Mutating a minibinder against a DUF503 protein

An arginine projects from a helix of the target, a DUF503 domain-containing protein from Actinomycetota, at a site otherwise made largely of nonpolar strand and helix residues. The starting design, an 86-residue minibinder, meets this site with its second and third helices. All structures and binding effects described here are inferred by computation, not observed in experiments.

Target sequence: MFIGVARYEIFIPASGSLKDKRQVLRAISSAVRNKFNVAIAEVDYQDLWQRAAFGVSCVAESGGHCRRVLQEVEKAIARSSLDGAEIVGRSIEVLSFEDLEP

Starting binder sequence: VAASLSGAAVKARLKRAKVYLRKMSENGFDPRFFNIFRTLYRIVEAYVEDDDDDDDDDDDDEEESLRRALAILERLIRLYIRRYLQ

A model of the two together, with the target as the first chain:
């Protein structure tokens, strides 16, 4: 059993308020949750109008499957970004529950 | 006394997870394990802060996501205890 987590940093240049940002983020997170069996939430930059960070986690039987799911989530974020949300940073960590440093 | 997934029960489990997050940071732990644990902790924390309202009707996919993330956190705690505190 593998755990994969990702952090996606998002820049929304056209956002002029927290309300504008929340609308963009809600659309993205809803699309991701509807399509993938993952957990997703805003994990940083909550007070910034034009920046956000999504935390995403998934569990799979292989590390390759975790990476594929997180890559597809990245694509979905990019496609559902409502014209102007840009991924400006990403990090992915995948570990086996059984292979964590003995 | 316990609810199945009440806000109070989730907050108590998150508080326990925070204790282990601190222990990992103090001990110079494996940065990959620490990063995974911290990311999951922040996801659960975000759900609890947003879900600390009077609206029980928003527990569709969000409650399932919360339940999964919390279960993973607690499994990681057990793994940490087994490998580093035995």
């Amino acid at each position: 059993m593998f755990i994969g987590v990702a952090r996606y940093e998002i820049f929304i240049p056209a956002s002029g308020s927290l309300k504008d940002k929340r609308q963009v983020l809600r659309a993205i997170s809803s699309a991701v949750r509807n399509k993938f069996n993952v957990a997703i939430a805003e994990v940083d930059y909550q007070d910034l109008w034009q920046r956000a960070a999504f935390g995403v986690s998934c569990v799979a039987e292989s590390g390759g499957h975790c990476r594929r799911v997180l890559q597809e989530v990245e694509k979905a974020i990019a496609r559902s970004s409502l014209d102007g949300a840009e991924i400006v940073g990403r990090s992915i960590e995948v570990l086996s529950f059984e292979d964590l440093e003995p | 006394v316990a609810a199945s997934l009440s806000g109070a029960a989730v907050k108590a489990r998150l508080k326990r997870a925070k204790v282990y997050l601190r222990k990992m940071s103090e001990n110079g732990f494996d940065p990959r394990f620490f990063n995974i644990f911290r990311t999951l902790y922040r996801i659960v924390e975000a759900y609890v802060e947003d879900d600390d309202d009077d609206d029980d009707d928003d527990d569709d996919d969000e409650e399932e996501s919360l339940r999964r993330a919390l279960a993973i956190l607690e499994r990681l705690i057990r793994l940490y205890i087994r490998r580093y505190l035995q």

Each round mutates the best design so far and is compared with it. Mutations always refer to the binder and carry forward only where stated.

1. Introduced into this binder, p.Tyr20Met + p.Ile43Val + p.Asp50Glu is a predicted setback for binding. On helix 2, Ile43 lies against the target's Ala41, Gly55 and Val56, whereas the shorter valine reaches only Gly55. Binder Ser65 also loses its contacts, while positions 20 and 50 make no lasting ones. Thinner packing may be the cause, but no mutation is tested alone.

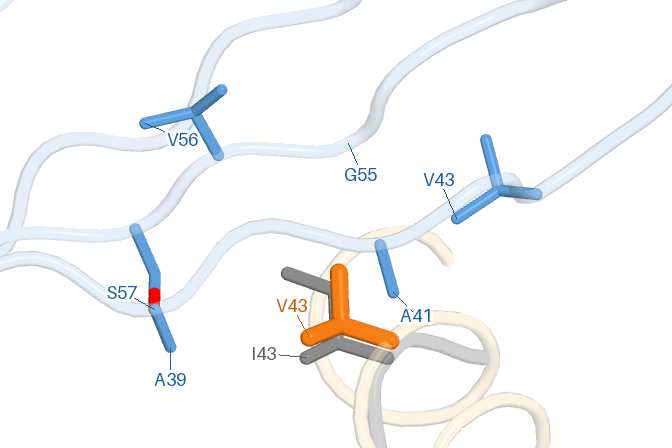
Close-up of p.Ile43Val, with the old side chain gray, the new one orange and target residues, including Ala41, Gly55 and Val56, blue. The close-ups each come from a single predicted structure, whose polar contacts are dashed; the text goes by what most predictions agree on, which may be fewer bonds.

2. Should the binder carry p.Asp30Ser + p.Leu76Asp, its affinity is expected to fall sharply. Leu76 on helix 3 rests against the target's Phe97, while binder loop residue Asp30 has no stable partner. The variant cannot be placed reliably, plausibly because a carboxylate is costly to bury beside an aromatic ring.

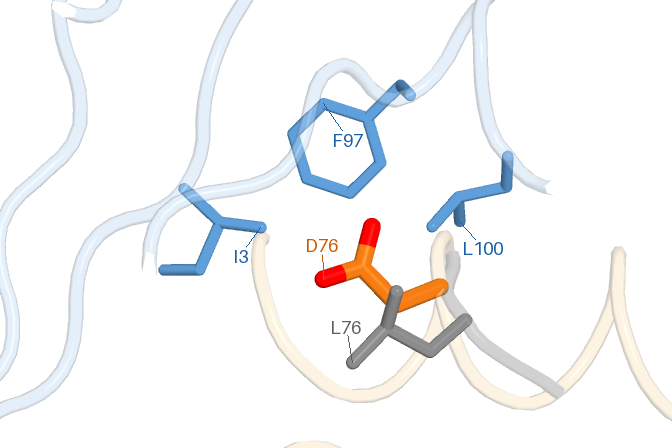
p.Leu76Asp laid onto the earlier design's pose, with target Ile3, Phe97 and Leu100.

3. When p.Tyr20Met + p.Tyr47Leu + p.Asp50Glu is applied, modelled binding stays about the same. On helix 2, Tyr47 hydrogen-bonds to the backbone of target Ile40, and leucine trades that bond for nonpolar contact with target Ala41. The exchange may be roughly even. Binder Met20 and Glu50 find no steady partners.

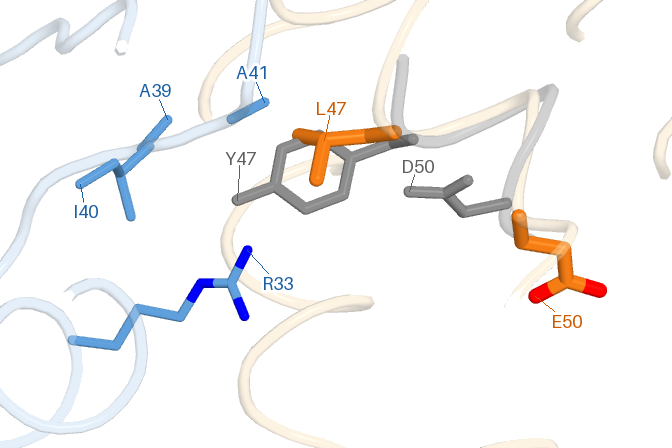
p.Tyr47Leu + p.Asp50Glu, with target Arg33, Ile40 and Ala41.

4. p.Thr39Ile + p.Tyr47Leu + p.Asp50Glu: predicted binding improves over the best design so far. Helix 2 position 39 still touches target Val5, now with a wholly nonpolar side chain that probably suits it better. Binder Leu47 only grazes the surface, but Glu50, one carbon longer than aspartate, forms a salt bridge with target Arg33. Comparison with round 3 points toward Ile39, although position 20 differs too. All three mutations carry forward.

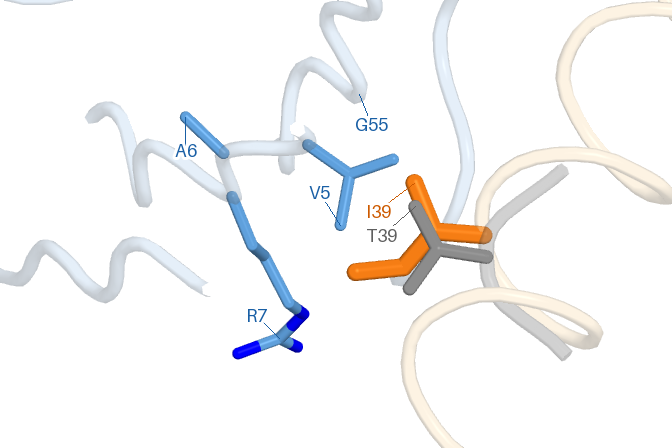
p.Thr39Ile, with target Val5, Ala6 and Arg7.

5. In this binder, p.Ile43Glu + p.Glu62Lys + p.Leu79Ile is computed to set binding back. Glu43 gives up packing against target Gly55 and Val56 for contact with Ala39 and hydrogen bonds to Ser57, which may not repay the cost of burying a charge. On helix 3, Lys62 loses the glutamate's faint contact with target Arg33, while Ile79 keeps the leucine's partners.

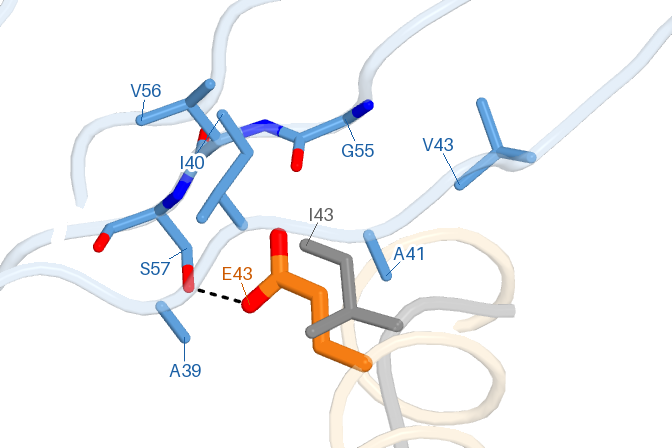
p.Ile43Glu, with target Ala39, Gly55, Val56 and Ser57.

6. If the binder carries p.Phe33Tyr + p.Arg42Gly + p.Arg68Ile, its predicted affinity falls. Binder Tyr33 adds contact with target Leu95, but Gly42 nearly loses touch with target Val43 and may loosen helix 2. On helix 3, Ile68 replaces hydrogen bonds to target Asn37 with packing against target Ala39. These effects cannot be separated.

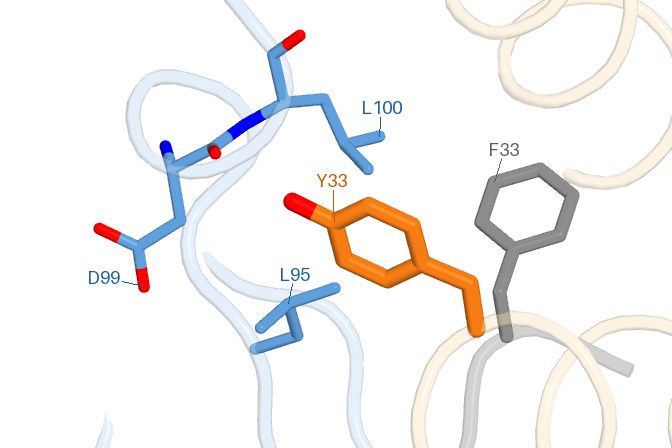
p.Phe33Tyr, with target Leu95, Asp99 and Leu100.

7. With p.Phe33Glu + p.Ile39Leu + p.Arg68Phe applied, binding is expected to persist largely unchanged. Binder position 33 shifts from target Leu100 to Leu95, and Leu39 reaches target Ala6 as well as Val5. Phe68 exchanges the arginine's hydrogen bonds for contact with target Val59. New nonpolar contacts may offset the losses, which include binder Arg75 leaving target Phe97.

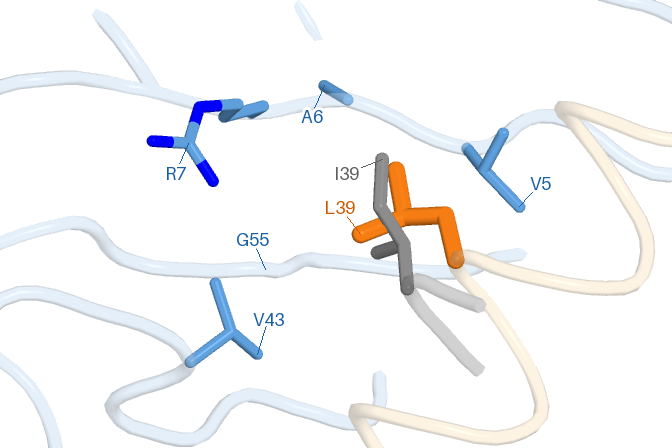
p.Ile39Leu, with target Val5, Ala6 and Arg7.

8. p.Leu76Lys + p.Leu79Tyr: computed binding deteriorates greatly versus the best design so far. These helix 3 leucines cover target Phe97, Leu100 and Glu101, and the variant has no dependable bound arrangement. As in round 2, charge at position 76 is a likely culprit, though the bulky tyrosine may contribute.

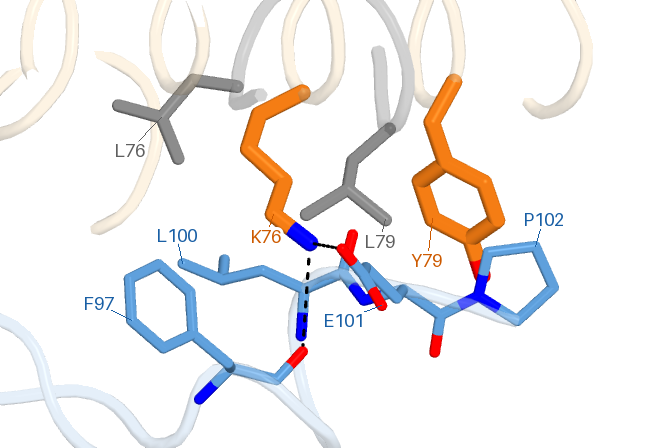
p.Leu76Lys + p.Leu79Tyr, with target Phe97, Leu100 and Glu101.

9. Introduced together, p.Arg38Lys + p.Glu50Met + p.Leu79Val is predicted to be roughly neutral. On helix 2, Lys38 avoids the arginine's close approach to target Arg7, while Met50 gives up the salt bridge to target Arg33. Val79 keeps target Leu100 but loses Glu101. Relief of repulsion may balance these losses, and the salt bridge appears dispensable in this combination.

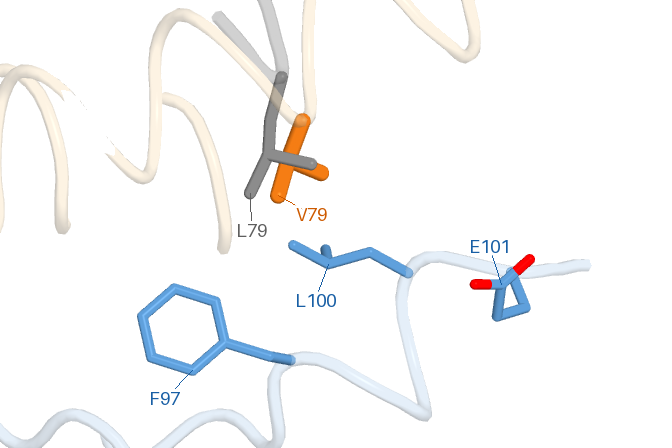
p.Leu79Val, with target Phe97, Leu100 and Glu101.

10. Should the binder carry p.Ile36Ala + p.Ile43Val + p.Arg82Val, its modelled affinity holds about steady. The smaller side chains lose reach: Ala36 leaves target Ile3, Val43 swaps target Val56 for the target's own Val43, and Val82 no longer brushes the target's C-terminus. A new hydrogen bond from binder Asn35 to target Ser91 may help compensate.

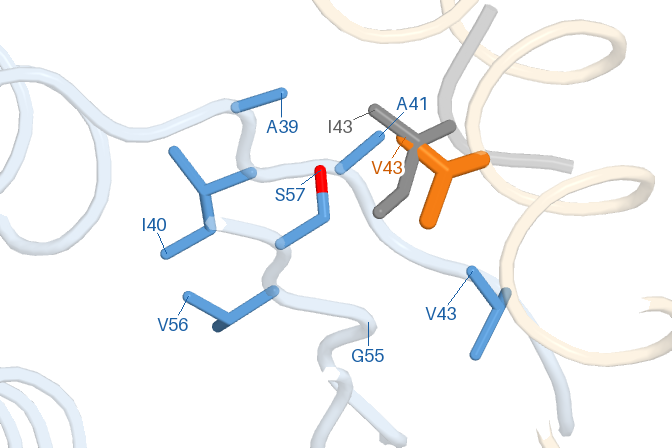
p.Ile43Val, with target Val43, Gly55 and Val56.

11. When p.Asn27Arg + p.Ala46Gly + p.Glu49Arg is applied, binding is predicted to strengthen. On helix 2, the long Arg49 side chain lies against target loop residue Gln46, where glutamate had no lasting contact. Gly46 skims target Ala41 and Glu42 as alanine did, and position 27 on helix 1 stays off the interface. The added contact is a plausible but unproven cause. All three mutations are kept.

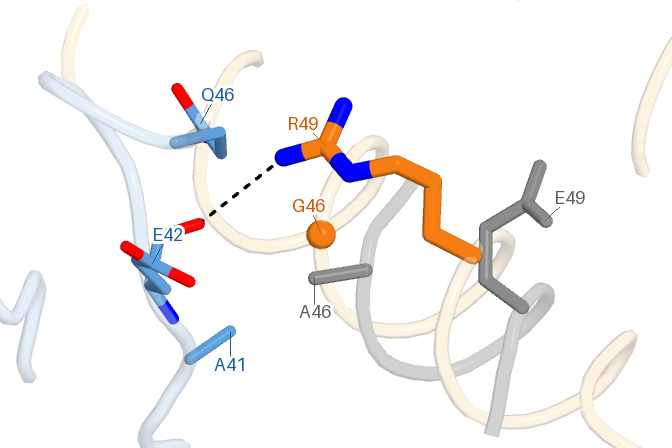
p.Ala46Gly + p.Glu49Arg, with target Ala41, Glu42 and Gln46.

12. p.Tyr20Met + p.Asp61Tyr + p.Arg68Ala: modelled binding improves on the best design so far. Unlike the aspartate, Tyr61 on helix 3 settles against target Arg33, and aromatic rings often pair well with arginine's flat, charged end. Ala68 drops a hydrogen bond to target Asn37, binder Asn35 gains one to target Glu93, and Met20 remains without a partner. The whole set carries forward.

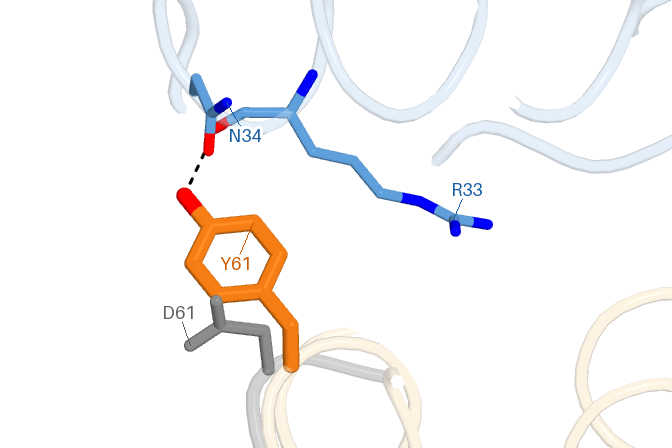
p.Asp61Tyr, with target Arg33 and Asn34.

13. Introduced into this design, p.Leu47Lys + p.Arg49Lys + p.Tyr61Asn is an expected setback for binding. Leu47, by now resting against target Ala41, becomes a positive charge near target Arg33. Lys49 loses target Gln46, and Asn61 loses the ring's contact with Arg33. Both repulsion and lost packing could contribute.

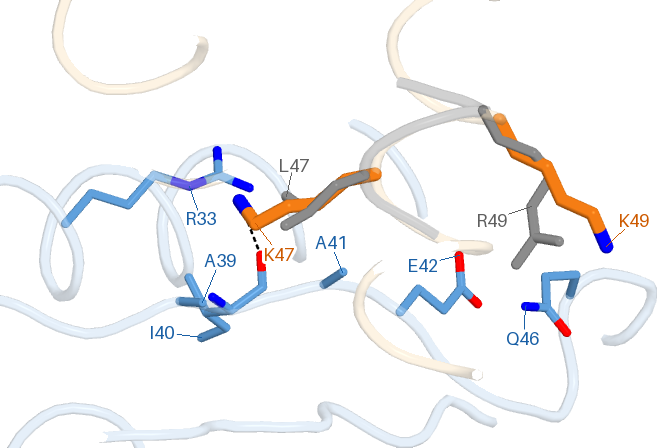
p.Leu47Lys + p.Arg49Lys, with target Arg33, Ala41 and Gln46.

14. If the binder carries p.Ile36Arg + p.Arg75Asn, its computed affinity drops steeply. Ile36 on helix 2 sits among target strand residues Val5, Glu93, Val94 and Leu95, and Arg75 on helix 3 leans on target Phe97. No trustworthy complex emerges for the variant. Since alanine at 36 is tolerated in round 10, added bulk and charge may matter more there than losing isoleucine, though Asn75 could share the blame.

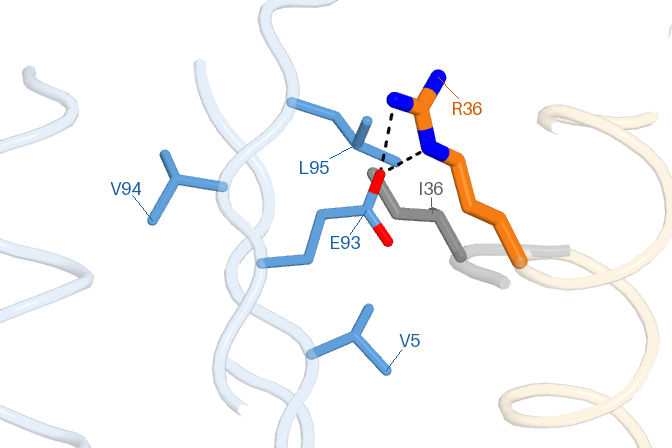
p.Ile36Arg, with target Val5, Glu93, Val94 and Leu95.

15. With p.Gly46Ala + p.Glu50Arg + p.Asp56Ser applied, binding is expected to weaken greatly. Arg50 turns the salt bridge with target Arg33 into a meeting of like charges. Ala46 keeps the glycine's light contacts, and loop residue Ser56 loses only a glancing touch on target Arg26. Read beside round 9, this suggests that reversing the charge at 50 costs much more than removing it.

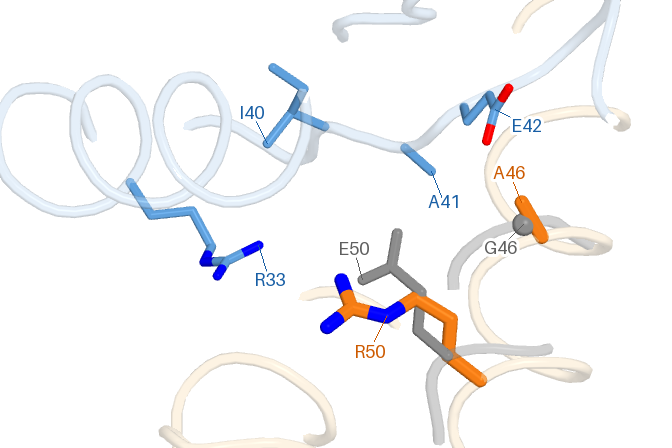
p.Glu50Arg + p.Gly46Ala, with target Arg33, Ala41 and Glu42.

16. p.Leu47Lys + p.Leu79Phe: predicted binding deteriorates severely. Lys47 again approaches target Arg33, and a hydrogen bond to the backbone of target Ile40 apparently cannot compensate. Phe79 keeps contact with target Leu100, but binder Leu76 parts from target Ile3 and Phe97, so the larger ring may also disturb nearby packing.

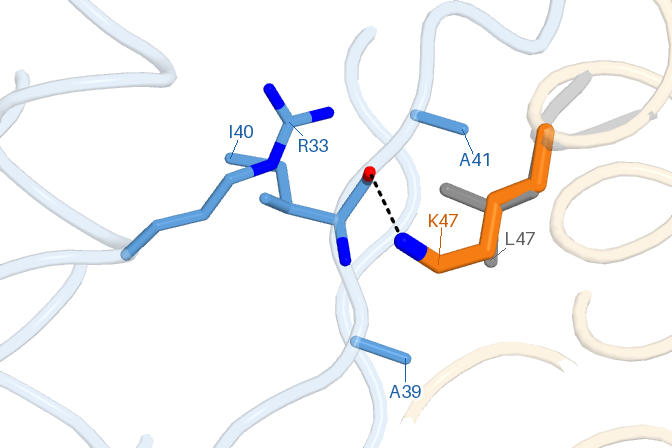
p.Leu47Lys, with target Arg33, Ala39 and Ile40.

17. Introduced into this binder, p.Asn35Arg + p.Ile43Val is a predicted improvement for binding. On helix 2, Arg35 replaces a hydrogen bond to target Glu93 with a salt bridge, and binder Arg32 gains a hydrogen bond to the backbone of target Val94. Binder Val43 touches target Ala39 and Gly55, giving up Val56 and Ser57. Because this valine also appears in a losing round and a neutral one, Arg35 is the likelier contributor. Both mutations are kept.

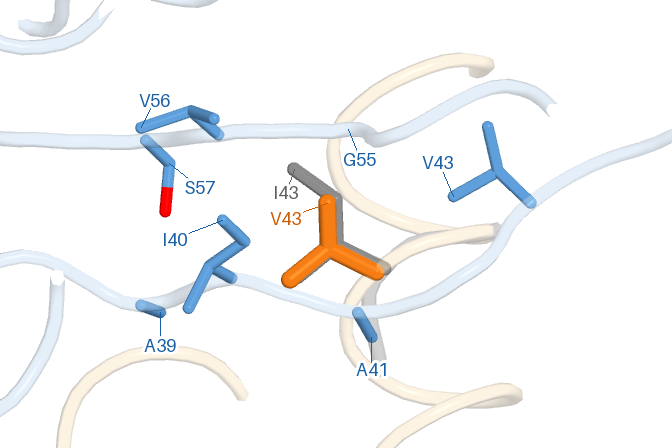
p.Ile43Val, with target Ala39, Gly55, Val56 and Ser57.

Round 17 gives the best design overall, with a confidently modelled interface and far better predicted binding than the start. It carries p.Tyr20Met + p.Asn27Arg + p.Asn35Arg + p.Thr39Ile + p.Ile43Val + p.Ala46Gly + p.Tyr47Leu + p.Glu49Arg + p.Asp50Glu + p.Asp61Tyr + p.Arg68Ala.

Final binder sequence: VAASLSGAAVKARLKRAKVMLRKMSERGFDPRFFRIFRILYRVVEGLVREDDDDDDDDDDYEEESLRAALAILERLIRLYIRRYLQ

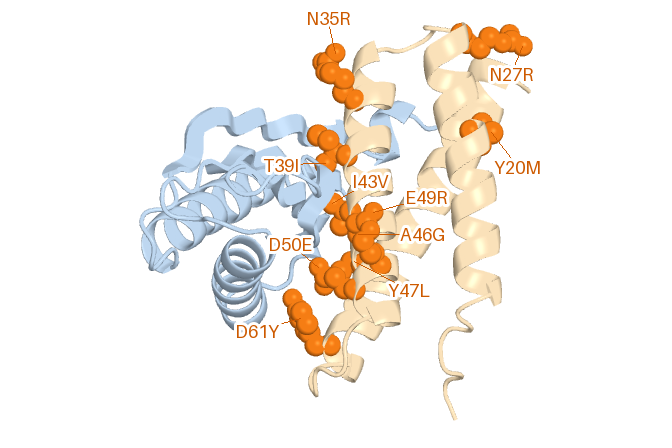
The whole final complex, with the target pale blue, the binder pale orange and side chains that differ from the start as orange spheres.

Against this target, the predictions favor a nonpolar core flanked by complementary charges. On binder helix 2, they favor aliphatic side chains at 36, 39, 43 and 47, over target Val5, Leu95, Gly55 and Ala41. On helix 3, they favor aliphatic residues at 72, 76 and 79, against target Ile3, Phe97 and Leu100. Around that core, target Arg33 is well served by binder glutamates at 50 and 62 and an aromatic ring at 61, and target Glu93 by binder arginines at 32 and 35. Although every mutation is tested in combination, the predictions argue against charge at binder positions 36, 43 and 76, large rings at 79, and positive side chains at 47 or 50, where they face the target's Arg33.